The target was PyrR from Pseudomonadota, a bifunctional pyr operon transcriptional regulator and uracil phosphoribosyltransferase. Its site consisted of short helices and the loops beside them, and the binder was a helical minibinder of 69 residues.

Target sequence: MPGNPLPDAEQLLQALIEQMRPTVGPETGLIGIHTGGVWVAERLHQALGVKVPLAALDVSFYRDDYQSRGLHRDVQRSDISFEVEERDLVLVDDVLYTGRTIRAALNEIFDYGRPGRVQLAALIDRGGRQLPIAADFLGATAQLQPGQSVELTRDAEGRLKLVLHEEKP

Starting binder: GMSLEEKYAQLRREIEALKFRVFMGTATPEDVEDFFRRVYEVSPELYDYLLPKKERLKKRLEKQRRRRQ

Co-folded model of the target and the binder:
């Protein structure tokens, strides 16, 4: 049967929830990295009973390809309303790739204060790491071929789906 | 002149240098305003995006001025 070779995003989300449940408390700060990471973080925030408002972070300006992509209509502004100082945080991303997005996010977080522990949750790890960065909580790993990429999408009902893209000549 | 890509790379380096000078107490409010004026000249959209960072830097400077008093 032909089909999407990627795991079911909703099942990965449940796996993340179960991995994080013993660690994440009501005062833990969840920070989603725009845009897909925020969608995952919204679901985690709801499921894990976190009382601190969900935070969001945008790192578009710090990406190597900022000029060629610019500020897309999907880009959202950062919003961190809780006190970062000495708080345990979990950064949430959808697709872990080179680690460069995570490095940029860490840099931005320290502008707000000096957190306690900072952990990383990712829905899927597509490999291709260029930095010594790994997720503390991970839905799954994926084996992608050259020219493939993965995208998290969300439908009108809020359900998450991983979509495989192929580079075309 | 510089390409837009080169201008953005320069702004990224300059904002990190500005943050350091603010941390060390060697920046002035004018330094922050001057930098962000240049940001606006390159891209009003980038200026709007970075406005919260501008405000954090100004708040840090005010805290440092009060500490010295």
């Amino acid at each position: 049967m032909p089909g999407n070779p990627l795991p079911d995003a909703e099942q990965l989300l449940q796996a993340l929830i179960e991995q994080m449940r013993p660690t994440v408390g009501p005062e833990t700060g969840l920070i989603g990295i725009h845009t897909g990471g925020v969608w995952v973080a919204e679901r985690l925030h709801q499921a894990l009973g976190v009382k601190v408002p969900l935070a969001a972070l945008d790192v578009s300006f710090y990406r190597d390809d900022y000029q060629s992509r610019g500020l897309h209509r999907d880009v959202q502004r950062s919003d961190i309303s809780f006190e970062v100082e000495e708080r345990d945080l979990v950064l949430v991303d959808d697709v872990l790739y080179t680690g460069r997005t995570i490095r940029a996010a860490l840099n931005e977080i320290f502008d707000y204060g000096r957190p306690g522990r900072v952990q990383l949750a990712a829905l899927i790890d597509r490999g291709g790491r260029q930095l010594p960065i790994a997720a503390d909580f991970l839905g799954a790993t994926a084996q992608l071929q050259p020219g493939q990429s993965v995208e998290l999408t969300r439908d009108a009902e809020g359900r998450l789906k991983l979509v495989l893209h192929e580079e075309k000549p | 002149g510089m390409s837009l890509e080169e201008k953005y790379a320069q702004l990224r380096r300059e904002i990190e240098a500005l943050k350091f000078r603010v941390f060390m107490g060697t920046a002035t409010p004018e330094d922050v305003e001057d930098f962000f004026r240049r940001v606006y000249e390159v891209s009003p959209e980038l200026y709007d995006y970075l406005l919260p960072k501008k405000e954090r830097l100004k708040k840090r400077l005010e805290k440092q001025r009060r500490r010295r008093q």

All structures and outcomes here were computed, so every statement about binding is a prediction from a modeled interface and not a measurement. Each trial was made on the best design so far, called the reference, and compared with it. Edits always refer to the binder, and target residues are identified as such.

The first trial was Glu45→Phe, in the binder's third helix. The starting design had no reliable placement on the target, so Glu45 had no assignable partners. The edit appeared in the model to enhance binding, and the variant became the reference. Phe45 lay against target Leu71, His72, Arg73 and Val75. A broad ring probably covered the nonpolar parts of this loop better than a carboxylate, which is costly to remove from water.

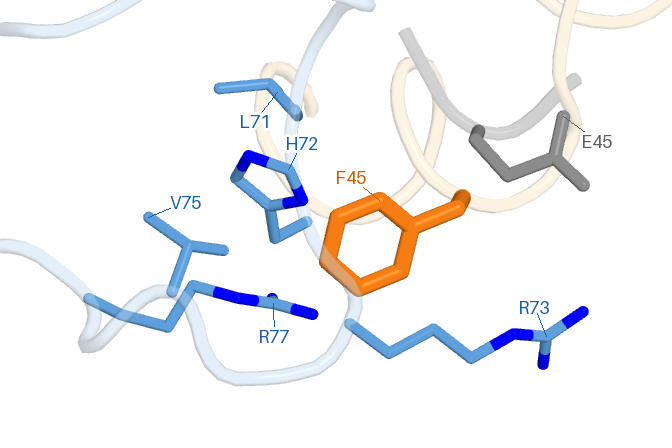
Glu45→Phe beside target Leu71, His72, Arg73 and Val75, with the old side chain gray, the new one orange and the target's residues blue. Dashes in these pictures mark polar contacts in a single prediction; the description keeps to bonds found in a majority of the models.

Ser43→Asp altered a loop residue that had no persistent contact with the target. This variant was predicted to be a stronger binder than the reference and replaced it. Asp43 only grazed target Gly70 and Leu71, but binder Leu4 now met target Arg69, and binder Tyr8 hydrogen-bonded to the backbone of target Leu71. The benefit may have been indirect, since aspartate can stabilize the start of a helix.

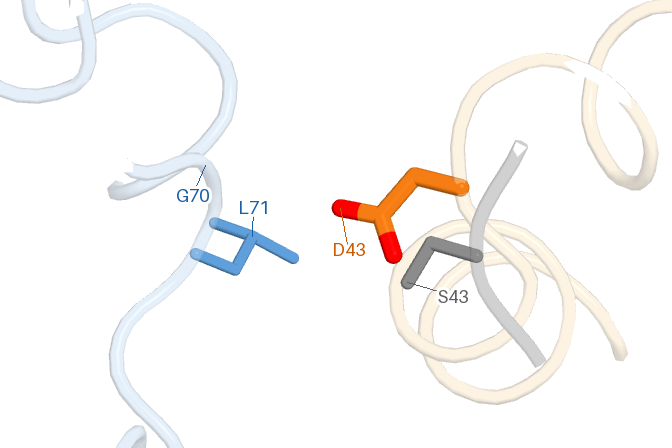
Ser43→Asp near target Gly70 and Leu71.

Arg56→Tyr, in the third helix, replaced a residue that formed a salt bridge with target Asp111 and both hydrogen-bonded to and rested on target Tyr112. The binder bearing it was predicted to engage the target far less tightly than the reference did, and was dropped. No dependable bound arrangement emerged. The charge pair was presumably an important anchor at this stage.

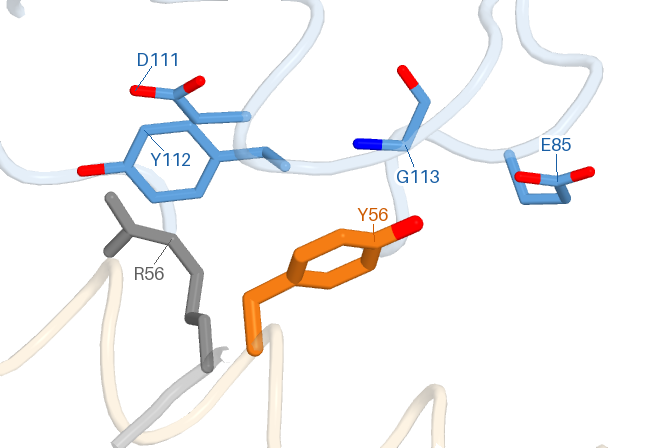
Arg56→Tyr near target Asp111 and Tyr112.

Next came Ile15→Glu/Phe45→Leu/Arg56→Tyr. Ile15, in the first helix, had no steady partner, Phe45 covered target Leu71, Arg73 and Val75, and Arg56 held target Asp111 and Tyr112. Predicted binding went down, and the reference stood. Glu15 hydrogen-bonded to target Tyr62 but sat near the like charge of target Asp111. Leu45 reached only target Leu71, and Tyr56 touched target Tyr112 and bonded to its backbone, without the salt bridge. Repulsion, reduced coverage and the missing charge pair could each have contributed.

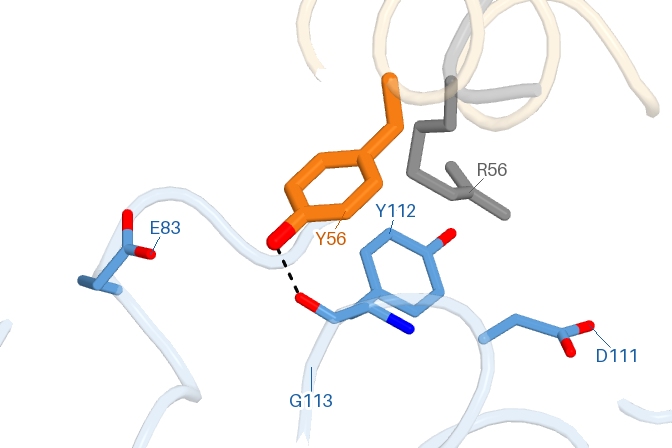
Arg56→Tyr, one of this trial's edits, beside target Asp111 and Tyr112.

Tyr8→Glu/Phe45→Leu exchanged two aromatic residues. Tyr8, in the first helix, lay on target Phe61 and Gly70 and bonded to the backbone of target Leu71, the residue Phe45 covered along with target Arg73 and Val75. When modeled, the pair appeared to impair binding severely and was discarded. The binder could no longer be placed with confidence, perhaps because two supports on the same loop had been weakened together.

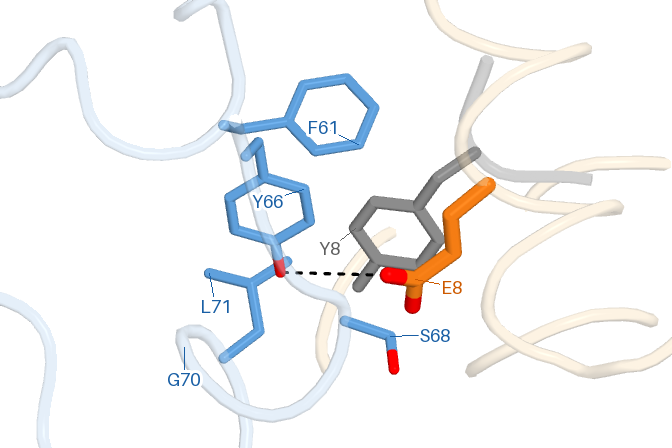
Tyr8→Glu near target Phe61, Gly70 and Leu71.

In Glu5→Asp/Arg12→Gln/Phe45→Glu, the first two edits fell in the first helix. Glu5 touched target Gln67, Arg12 lay on target Phe61 and Tyr62 and bonded to the backbone of target Phe61 and Arg63, and Phe45 covered the Leu71 loop of the target. The variant was a weaker predicted binder than the reference and was not kept. Asp5 still met target Gln67, but Gln12 retained only target Phe61, and Glu45 scarcely reached target Leu71. Less buried surface was a likely cause, though no single edit could be blamed.

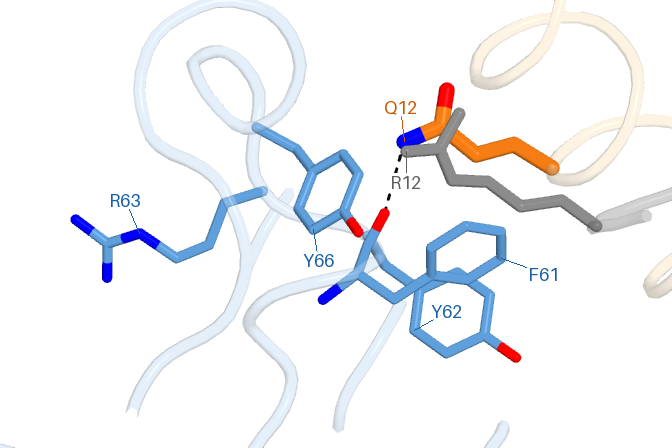
Arg12→Gln beside target Phe61, Tyr62 and Arg63.

Tyr8→Trp/Phe45→Met changed the residue on target Phe61, Gly70 and Leu71 together with the one on target Leu71, Arg73 and Val75. This binder was expected to engage the target less tightly than the reference, which remained in place. Its position on the target was uncertain, leaving no contacts to explain the result. Both replacements were hydrophobic, so shape may have mattered as well as nonpolar character.

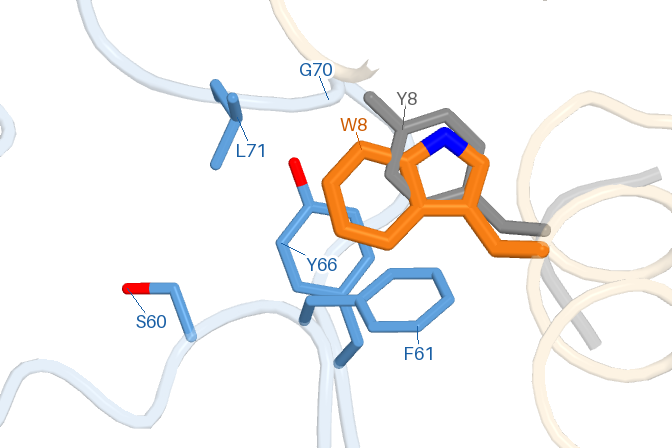
Tyr8→Trp near target Phe61, Gly70 and Leu71.

Glu14→Asp/Phe45→Glu combined a first-helix position lacking steady contacts with the phenylalanine on target Leu71, Arg73 and Val75. Computed binding fell, and the edits were set aside. Asp14 found no lasting partner either, while Glu45 merely brushed target Leu71 and binder Tyr8 lost its hold on target Phe61 and Leu71. New hydrogen bonds elsewhere did not compensate. Removal of the ring was the likelier cause, in keeping with the first trial.

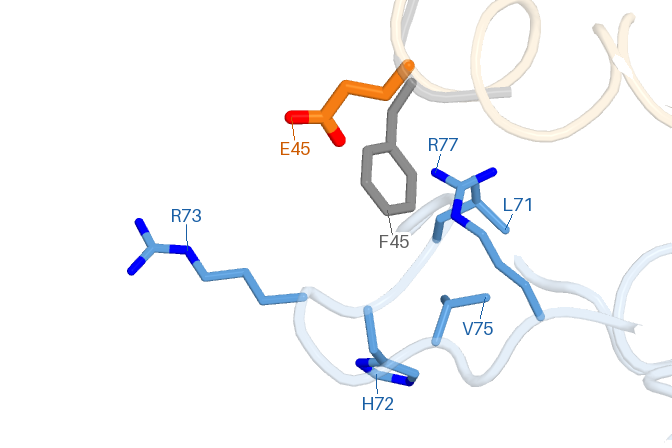
Phe45→Glu beside target Leu71, His72, Arg73 and Val75.

Arg56→Ser put a small polar group in place of the arginine that engaged target Asp111 and Tyr112. In the model it appeared to impair binding, and arginine was retained. Ser56 bonded to the backbone of target Asp111 but supplied neither the salt bridge nor the packing on target Tyr112. A lone hydrogen bond seemed an inadequate substitute.

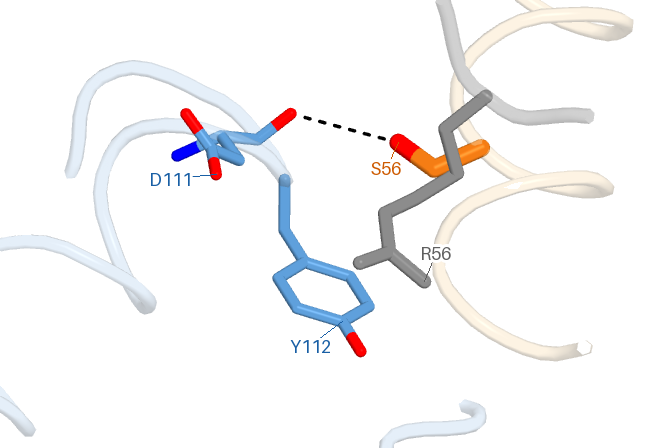
Arg56→Ser beside target Asp111 and Tyr112.

Ile15→Tyr enlarged a first-helix residue that had no consistent target contact. The variant was predicted to be a stronger binder and became the reference. Tyr15 packed against target Phe61 and Asp111 and hydrogen-bonded to the latter, while neighboring contacts rearranged. Tyrosine probably suited this spot because it offered a ring to the aromatic residue and a hydroxyl to the acidic one, where glutamate had brought a like charge.

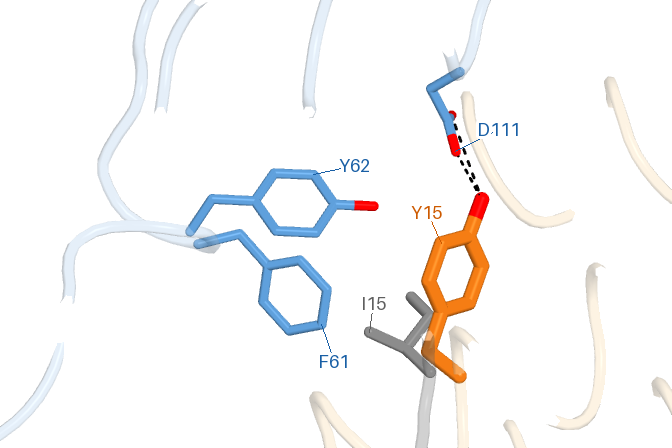
Ile15→Tyr beside target Phe61, Tyr62 and Asp111.

Glu5→Arg/Arg12→Phe/Arg56→Tyr followed. In the current reference, Glu5 skimmed target Tyr66, Arg12 lay on target Phe61 and bonded to its backbone, and Arg56 paired with target Asp111 and rested on target Tyr112. The binder bearing these edits was predicted to engage the target more tightly, and all three were carried forward. Arg5 met target Ser68, Phe12 nestled among target Phe61, Tyr62 and Tyr66, and Tyr56 packed on target Asp111 and Tyr112. The aromatic cluster was a plausible source of the gain, although the edits were not separated. Tyr56, so damaging alone earlier, may have become tolerable because Tyr15 now engaged target Asp111 and the first helix had more support.

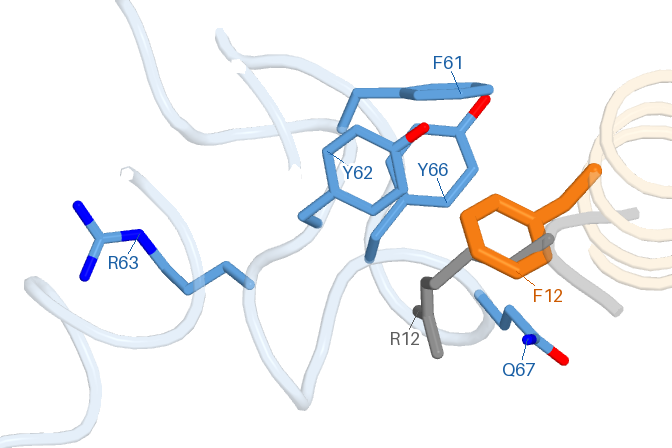
Arg12→Phe beside target Phe61, Tyr62 and Tyr66.

Ser3→Thr/Glu16→Ile changed a loop residue with no regular partner and a first-helix residue that hydrogen-bonded to target Tyr62. Predicted binding rose, making this variant the reference. Thr3 also lacked steady contact, whereas Ile16 packed on target Tyr62. Nonpolar cover for that ring may have been worth more than the hydrogen bond, though a contribution from Thr3 could not be excluded.

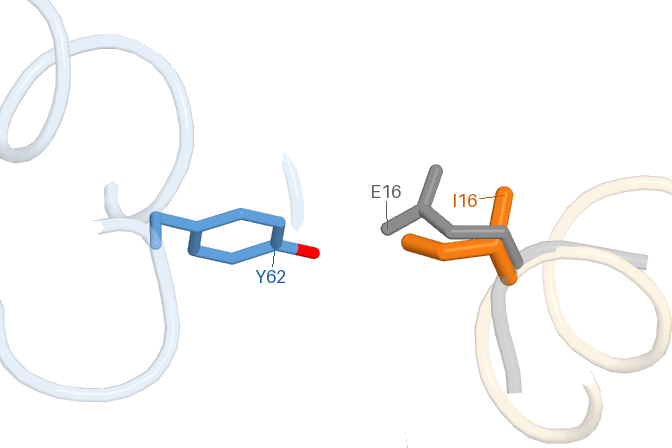
Glu16→Ile beside target Tyr62.

Leu46→Phe/Leu51→Ala/Tyr56→Leu lay wholly in the third helix. Leu46 lightly touched target Tyr66 and Leu71, Leu51 grazed target Arg77, and Tyr56 rested on target Asp111 and Tyr112. Modeled together, the edits appeared to impair binding and were not adopted. Phe46 packed on target Phe61 and Leu71, Ala51 had no steady contact, and Leu56 kept the same partners as tyrosine. However, binder Pro52 lost target Arg77 and Tyr112, and binder Lys63 lost its salt bridge to target Glu83, suggesting that the helix sat less well.

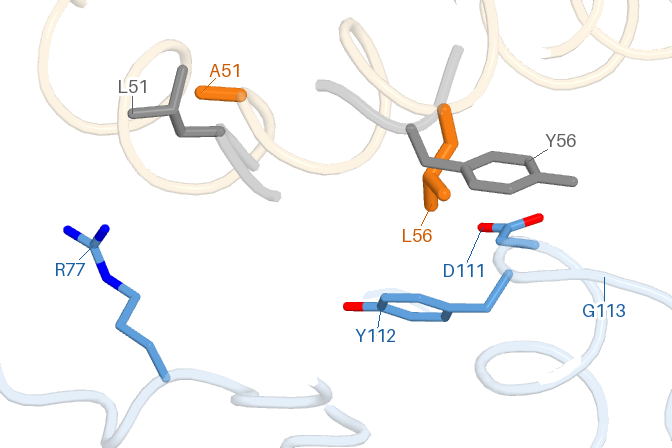
Tyr56→Leu and Leu51→Ala near target Arg77, Asp111 and Tyr112.

Phe12→Asp changed the residue lying among target Phe61, Tyr62 and Tyr66. The variant was a much weaker predicted binder, and the reference was kept. No trustworthy pose was found. A short, charged side chain probably could not cover these rings as phenylalanine, or in part the long arginine, had done.

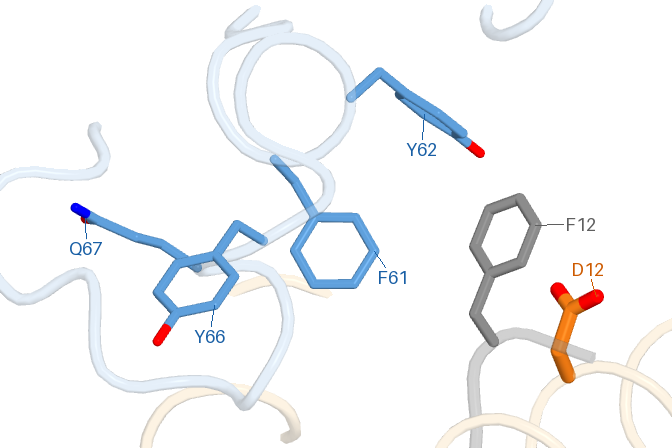
Phe12→Asp near target Phe61, Tyr62 and Tyr66.

Tyr15→Ile/Phe45→Glu restored two starting residues. Tyr15 spanned target Phe61 and Asp111, and Phe45 covered target Leu71, His72, Arg73 and Val75. This binder was predicted to engage the target far less tightly than the reference and was dropped. It had no well-defined placement, suggesting that the other accumulated edits could not make up for the loss of both rings.

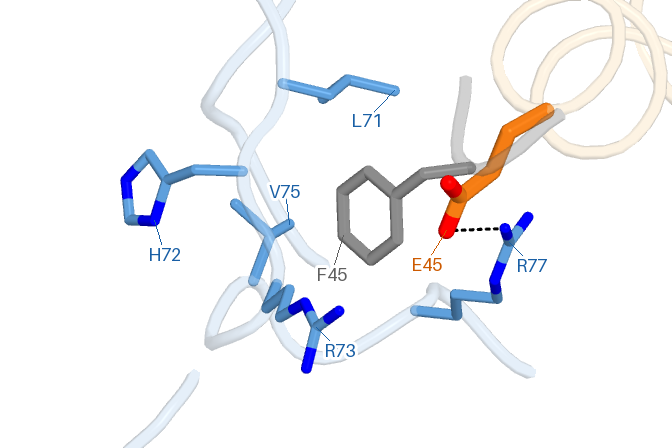
Phe45→Glu near target Leu71, His72, Arg73 and Val75.

Tyr49→Trp altered a third-helix residue that hydrogen-bonded to target Asp58 and packed against target Asp58, Phe61, Leu71, Val75 and Arg77. Predicted binding fell sharply, and tyrosine stayed. Trp49 kept most of the packing and bonded to the backbone of target Gln76, but lost the bond to target Asp58 and the contact with target Arg77. The salt bridge from binder Lys63 to target Glu83 also disappeared. The pocket seemed to need both the size and the hydroxyl of tyrosine.

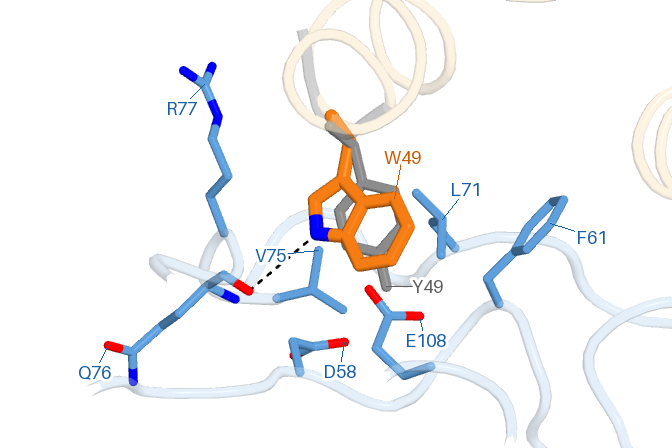
Tyr49→Trp among target Asp58, Phe61, Leu71, Val75, Gln76 and Arg77.

Asp48→Gln changed a third-helix residue whose backbone hydrogen-bonded to target Arg77. When modeled, it appeared to leave binding essentially unaffected, and the reference stood. Gln48 made the same bond, probably because a main-chain interaction depends little on the side chain.

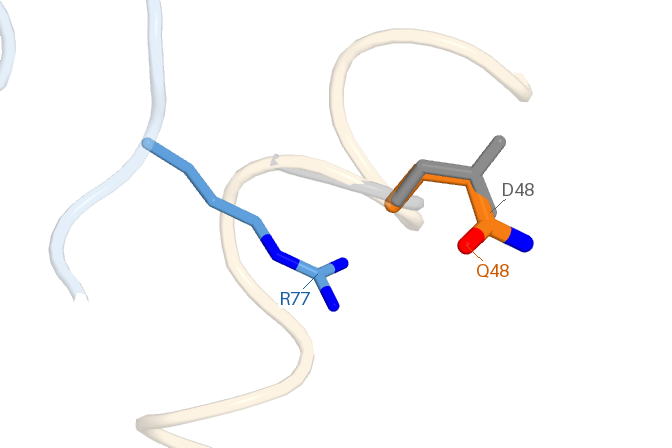
Asp48→Gln beside target Arg77.

The best design overall carried Ser3→Thr/Glu5→Arg/Arg12→Phe/Ile15→Tyr/Glu16→Ile/Ser43→Asp/Glu45→Phe/Arg56→Tyr. It was predicted to bind far better than the starting design, with a confidently modeled interface.

Final binder: GMTLREKYAQLFREYIALKFRVFMGTATPEDVEDFFRRVYEVDPFLYDYLLPKKEYLKKRLEKQRRRRQ

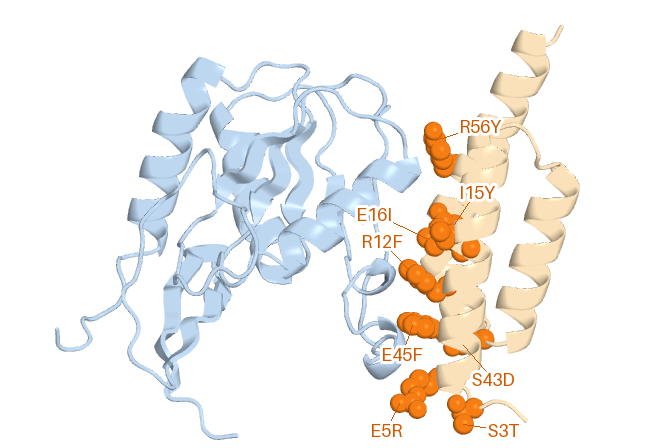
The whole final complex, with the target pale blue, the binder pale orange and the side chains that differ from the start shown as orange spheres.

The predictions favored an aromatic core presented by the binder's first and third helices. Phe12 occupied the cluster of target Phe61, Tyr62 and Tyr66, with nonpolar Ile16 alongside. Phe45 covered the target loop from Leu71 to Val75, while Tyr15 and Tyr49 each combined ring packing with a hydrogen bond, to target Asp111 and Asp58 respectively. Complementary charges surrounded this core in the final model: binder Asp43 paired with target Arg73, binder Lys19 and Lys53 with target Asp111, binder Lys53 also with target Glu108, and binder Lys63 with target Glu83. The lysines were not tested individually.

Binder position 56 favored arginine in the earlier designs and accepted tyrosine in a better-supported interface, while position 48 tolerated glutamine. The predictions argued against aspartate at 12, tryptophan at 49 and serine in place of arginine at 56. From combined edits, and so less firmly, they also discouraged an acid at 15 and the replacement of Tyr8 or Phe45, even by other hydrophobic residues.